# Shaping a minibinder against a bacterial addiction module antidote protein

The starting design is a 63-residue minibinder that lays two helices against a bacterial addiction module antidote protein. Every structure here, and every verdict on binding, comes from computation rather than measurement.

Target sequence: MKTRRAYQPDLIESLRDSGEAEEYLNAALEENDPELFLLALRNVAEAQGGIAQLAEKAKLNRESLYRMLSDRGNPEFRSLDALLHALGFRLAVTVNR

Starting binder: QKKKKPKIKRIRFKFYRFLIRFQKILLKGGLGDEEIDEEEKEFQEMFKKIRKEQAKLKKEKKQ

Binder helix 1 sets Y16, L19, I20 and Q23 around target Y24, while binder F22 rests on target Y7 and several basic side chains meet target acids. On helix 2, E40 and Q44 lie along target R5 to Y7, F47 covers target D10 and L11, and Q54 reaches target E20. Below, target residues are always marked as such, and the parent is the best design so far.

## Y16W and F22W

What happens when two aromatic residues on helix 1 become tryptophan?

Predicted affinity is about the same, so the parent stays. W16 keeps the tyrosine's hydrogen bond to target E20 and spreads onto target L11, S14 and L15, while binder L19 loses touch with target L11. W22 lies on target Y7 as the phenylalanine does. Larger rings seem to fit without adding much.

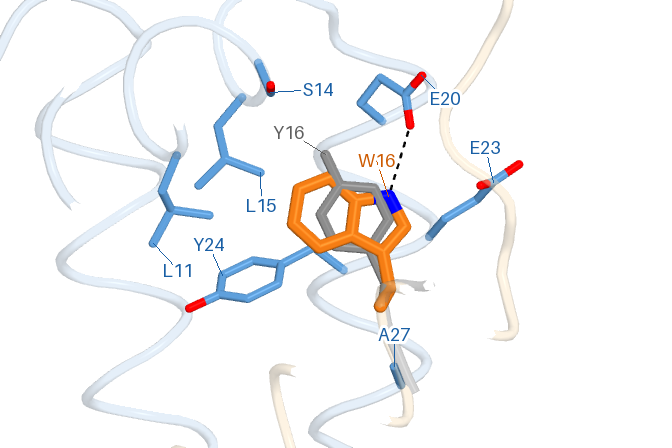
Y16W beside target L11, L15, E20 and Y24, with the old side chain gray, the new one orange and target residues blue. The close-ups each come from a single predicted structure, whose polar contacts are dashed; some don't hold up in repeat predictions, and the text doesn't count them.

## R12E and R51L

How does the binder fare with glutamate and leucine in place of two arginines?

It is predicted to bind about equally well, and neither replacement is kept. On helix 1, E12 gives up the salt bridges to target E20 and E23. On helix 2, L51 touches target D10 but cannot pair with its charge. Binder R10 finds target D17, which may offset the losses.

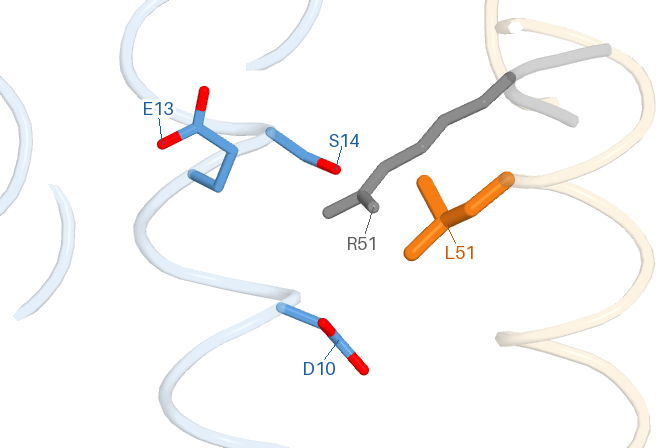
R51L with target D10, E13 and S14.

## Q23N and K24S

What comes of shortening two polar neighbors on helix 1?

Predicted affinity is far lower, and the variant is dropped. In the parent, Q23 hydrogen-bonds to target Y7 and Y24, while K24 pairs with target E31 and leans on target L36. Shorter side chains may not reach these partners, but the variant cannot be placed reliably enough to tell.

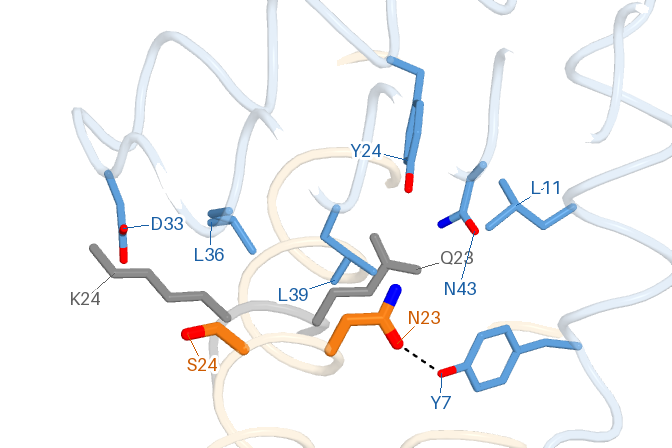
Q23N and K24S near target Y7, Y24, L36 and L39.

## R12I and Q44R

What if helix 1 trades an arginine for isoleucine while helix 2 acquires an arginine?

The pair is predicted to strengthen binding, and this variant becomes the parent. I12 still lies against target E20 and E23, without the salt bridges. R44 stays on target A6 and Y7, exchanging a backbone hydrogen bond for a salt bridge to target D10, which binder R51 gives up. Either replacement could account for the gain.

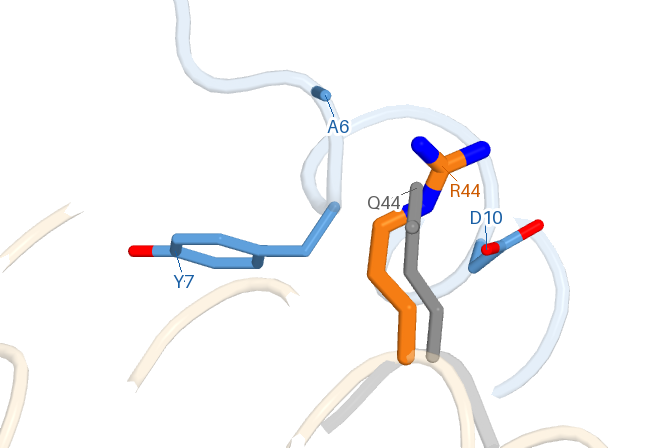
Q44R beside target A6, Y7 and D10.

## I12Y

Does a tyrosine at position 12 make a difference?

Predicted binding is essentially unchanged, so I12 remains. The tyrosine covers target E20 and E23 as the isoleucine does, and adds a hydrogen bond to the former. That bond may do little more than replace one with water.

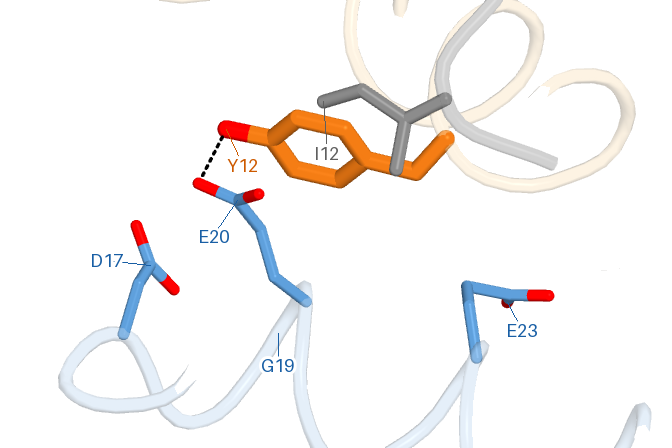
I12Y near target D17, E20 and E23.

## F22N

What is the effect of asparagine in place of this helix 1 phenylalanine?

The variant is a far poorer predicted binder and is set aside. The parent's F22 rests against target Y7, whereas the variant has no dependable bound arrangement. Because the replacement comes alone, it suggests that a small polar amide cannot stand in for the ring's broad nonpolar surface.

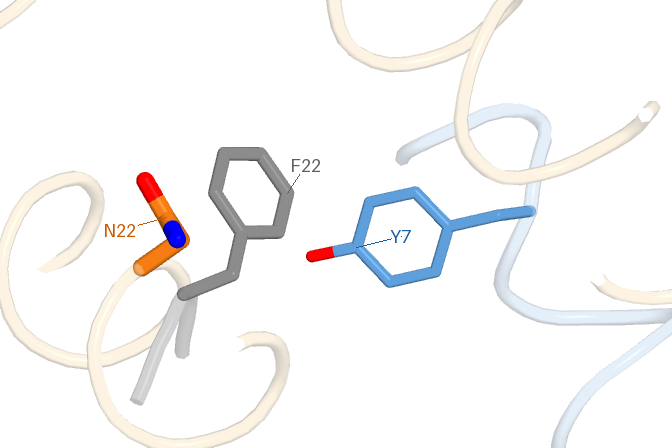
F22N next to target Y7.

## Y16E and Q23E

How do two glutamates on the binding face of helix 1 affect the design?

They are predicted to weaken binding greatly, and the parent stands. Y16 and Q23 normally flank target Y24, with Y16 also bonding to target E20. The variant's position is uncertain, but burying negative charge against an already acidic surface is a plausible cost.

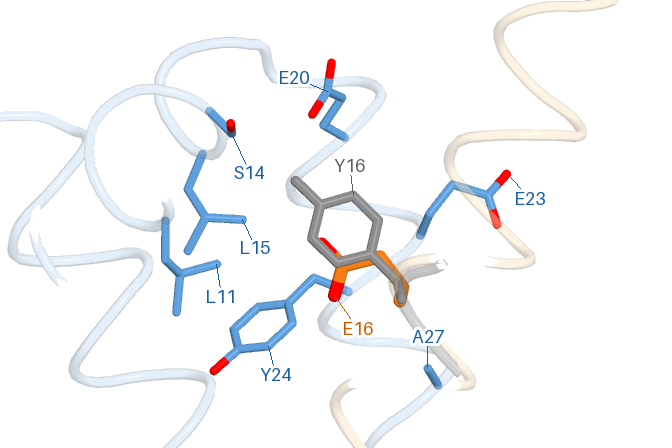
Y16E, with the variant overlaid on the earlier design's pose, near target L15, E20, E23 and Y24.

## F22Y and Q54D

What follows from a hydroxyl on the ring at 22 and an aspartate at 54?

Predicted affinity is lower, so neither is carried forward. Y22 preserves the contact with target Y7. On helix 2, however, the glutamine's hydrogen bond to target E20 gives way to an acid close to that same acid. Repulsion is the likelier explanation, although the hydroxyl may contribute.

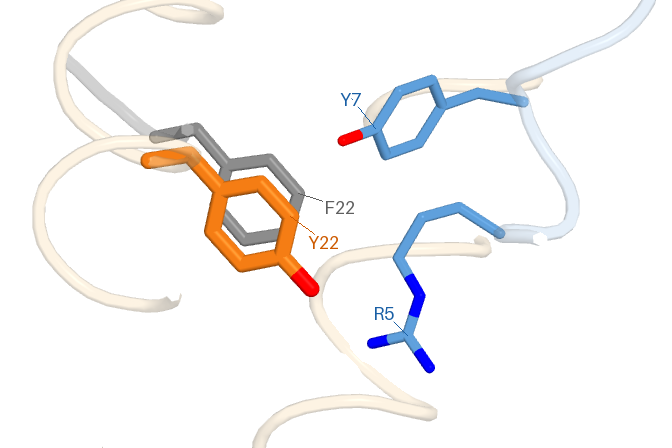
F22Y with target R5 and Y7.

## I20L and Q23W

How does the middle of helix 1 respond to leucine and tryptophan?

This variant is predicted to bind much worse and is discarded. L20 retains most of the isoleucine's contacts, including target Y24, A27, A28 and L36. W23 still bonds to target Y7 and now touches target L11 and N43, but loses the glutamine's hold on target Y24. The bulky ring may disturb a close polar fit, though the altered branching at 20 could also matter.

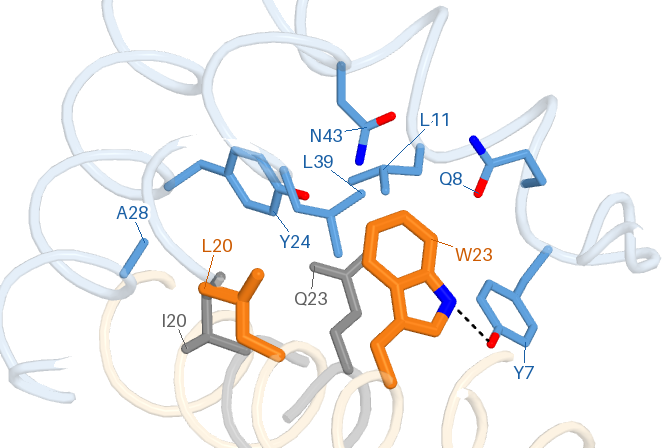
I20L and Q23W among target Y7, L11, Y24, A28, L39 and N43.

## I20K and E40Q

What happens with lysine at 20 on helix 1 and glutamine at 40 on helix 2?

Binding is predicted to be far weaker, leaving the parent in place. No trustworthy complex emerges, so any explanation rests on the parent. Lysine would put a charge into the largely nonpolar patch around target A27, A28 and L36, and glutamine would forfeit the salt bridge from E40 to target R5.

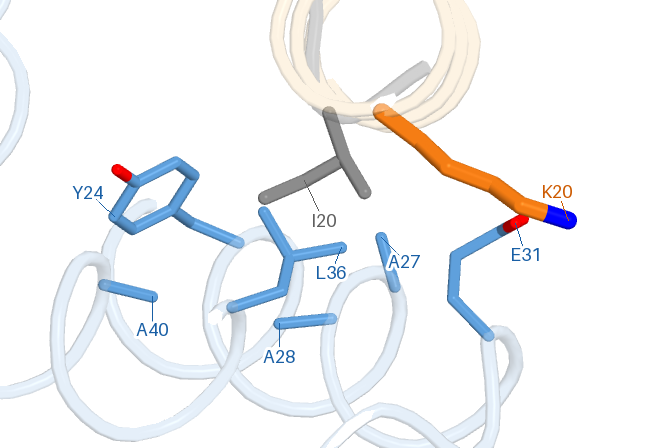
I20K, with the variant superimposed on the earlier design's pose, near target Y24, A27, A28 and L36.

## E40Y and F47S

What if helix 2 gains a ring at 40 and loses one at 47?

The result is a much poorer predicted binder, which is not kept. Y40 touches target R4 and Y7 but lacks the glutamate's salt bridge to target R5 and its hydrogen bonds to the backbone of target A6 and Y7. S47 makes no lasting contact where the phenylalanine covers target D10, L11 and S14. Either loss could loosen this helix.

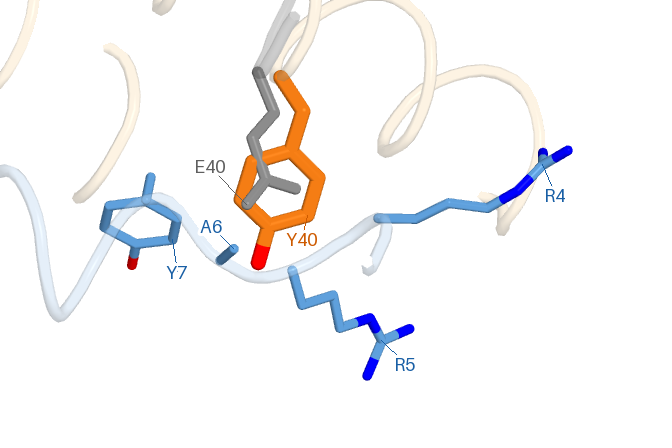
E40Y alongside target R4, R5, A6 and Y7.

## R44L

How does leucine compare with arginine at position 44?

Predicted affinity holds roughly level, and R44 stays. Leucine lies on target A6 and Y7 as the arginine does, without the salt bridge to target D10. That charge pair therefore appears dispensable when the packing remains.

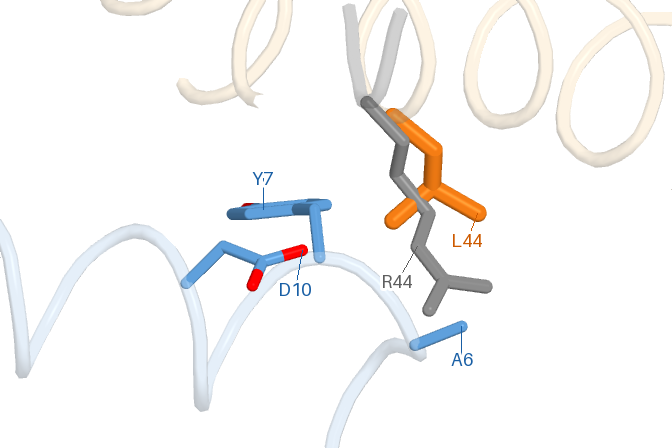
R44L beside target A6, Y7 and D10.

## R21V and F22Q

What do valine and glutamine do at these adjacent helix 1 positions?

Together they are predicted to weaken binding sharply, so the parent is retained. The variant settles into no reliable placement. It removes both the arginine that pairs with target E31 and the ring that meets target Y7. The result echoes F22N, so losing the ring may be explanation enough.

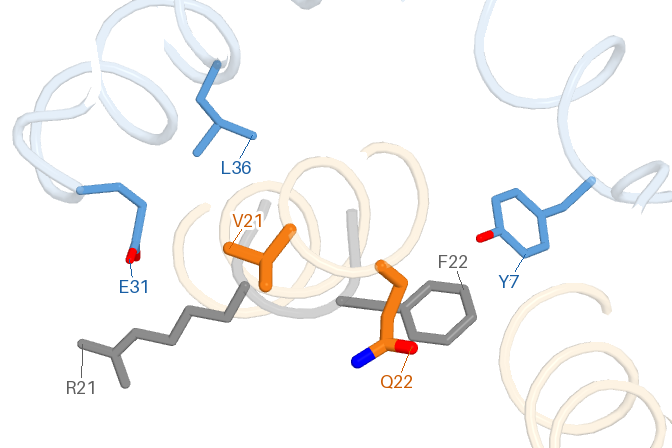
R21V and F22Q near target Y7, E31 and L36.

## F13K and E42I

What results from lysine at 13 on helix 1 and isoleucine at 42 on helix 2?

Predicted affinity is higher, and both replacements pass into the new parent. K13 touches target E23 as the phenylalanine does, and position 42 has no persistent target contact before or after. Elsewhere, L26, L27 and F47 gain contact with target R5, L39 and Y7, respectively. The local contacts do not explain the gain, though a more positive binder may suit this acidic surface.

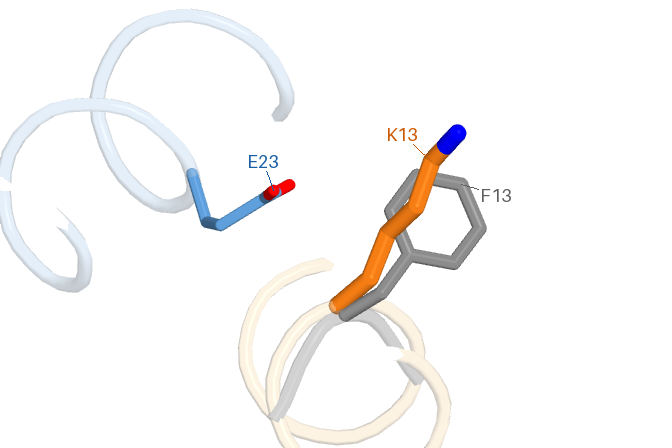
F13K next to target E23.

## Q54K

What does a positive charge at position 54 do?

The variant is predicted to bind better and becomes the parent. Where glutamine offers a hydrogen bond to target E20, lysine forms salt bridges with target D17 and E20. Charge matching is the likely reason, and it also fits the lower predicted affinity of the variant carrying D54.

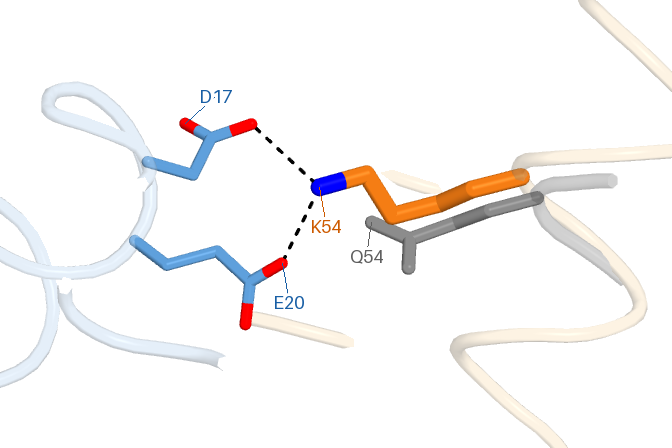
Q54K with target D17 and E20.

## I12F and R51K

How does the design fare with phenylalanine at 12 and lysine at 51?

It is predicted to bind worse, and the parent stays. F12 covers target E20 and E23 just as the isoleucine does. K51 pairs with target E13, which the arginine only grazes, while K54 loses its salt bridge to target D17. That exchange may be unfavorable, but the effects of the two replacements cannot be separated.

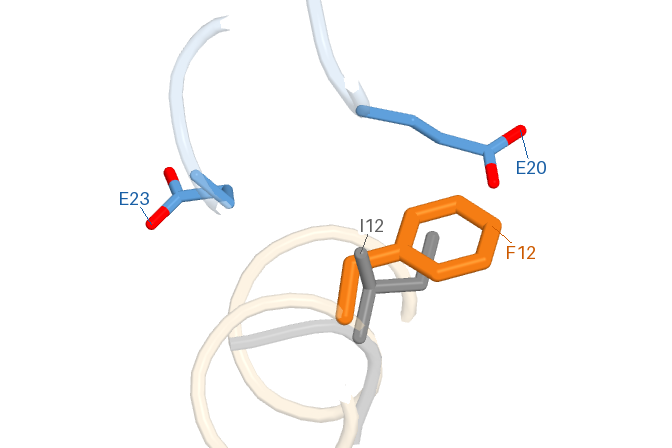
I12F against target E20 and E23.

## The design with R12I, F13K, E42I, Q44R and Q54K

The best design overall carries these five replacements. It has a confidently modelled interface and is predicted to bind far better than the start.

Final binder: QKKKKPKIKRIIKKFYRFLIRFQKILLKGGLGDEEIDEEEKIFREMFKKIRKEKAKLKKEKKQ

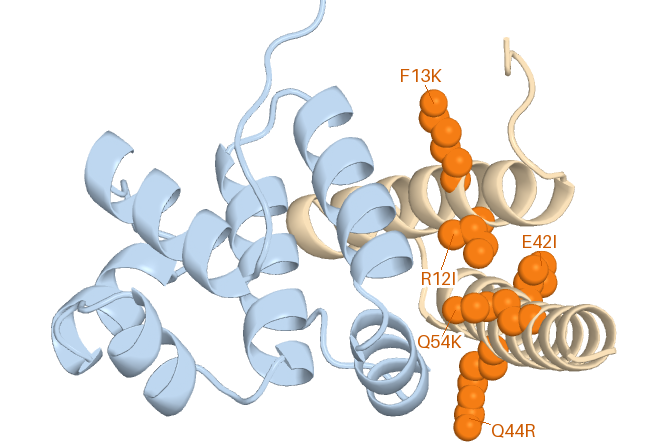
The whole final complex, with the target pale blue, the binder pale orange and side chains that differ from the start as orange spheres.

## What this target wants from a binder

The predictions favor a well-packed center around target Y7 and Y24. The clearest case is binder position 22, where an aromatic ring is preferred and polar amides fare very badly. Paired replacements also point, less directly, to an aromatic at 16, isoleucine at 20, a hydrogen-bonding glutamine at 23, glutamate at 40 for target R5 and the neighboring backbone, and phenylalanine at 47.

Around that center, the predictions favor lysine at 54, facing target D17 and E20, and the combination of K13 with I42. Positions 12 and 44 are more forgiving: isoleucine or tyrosine serves at 12, and arginine or leucine at 44, so an added polar contact need not raise predicted affinity. The changes to avoid, as modelled, are new charges in the packed center, a resized side chain at 23, the loss of the central aromatic rings, and an acid at 54.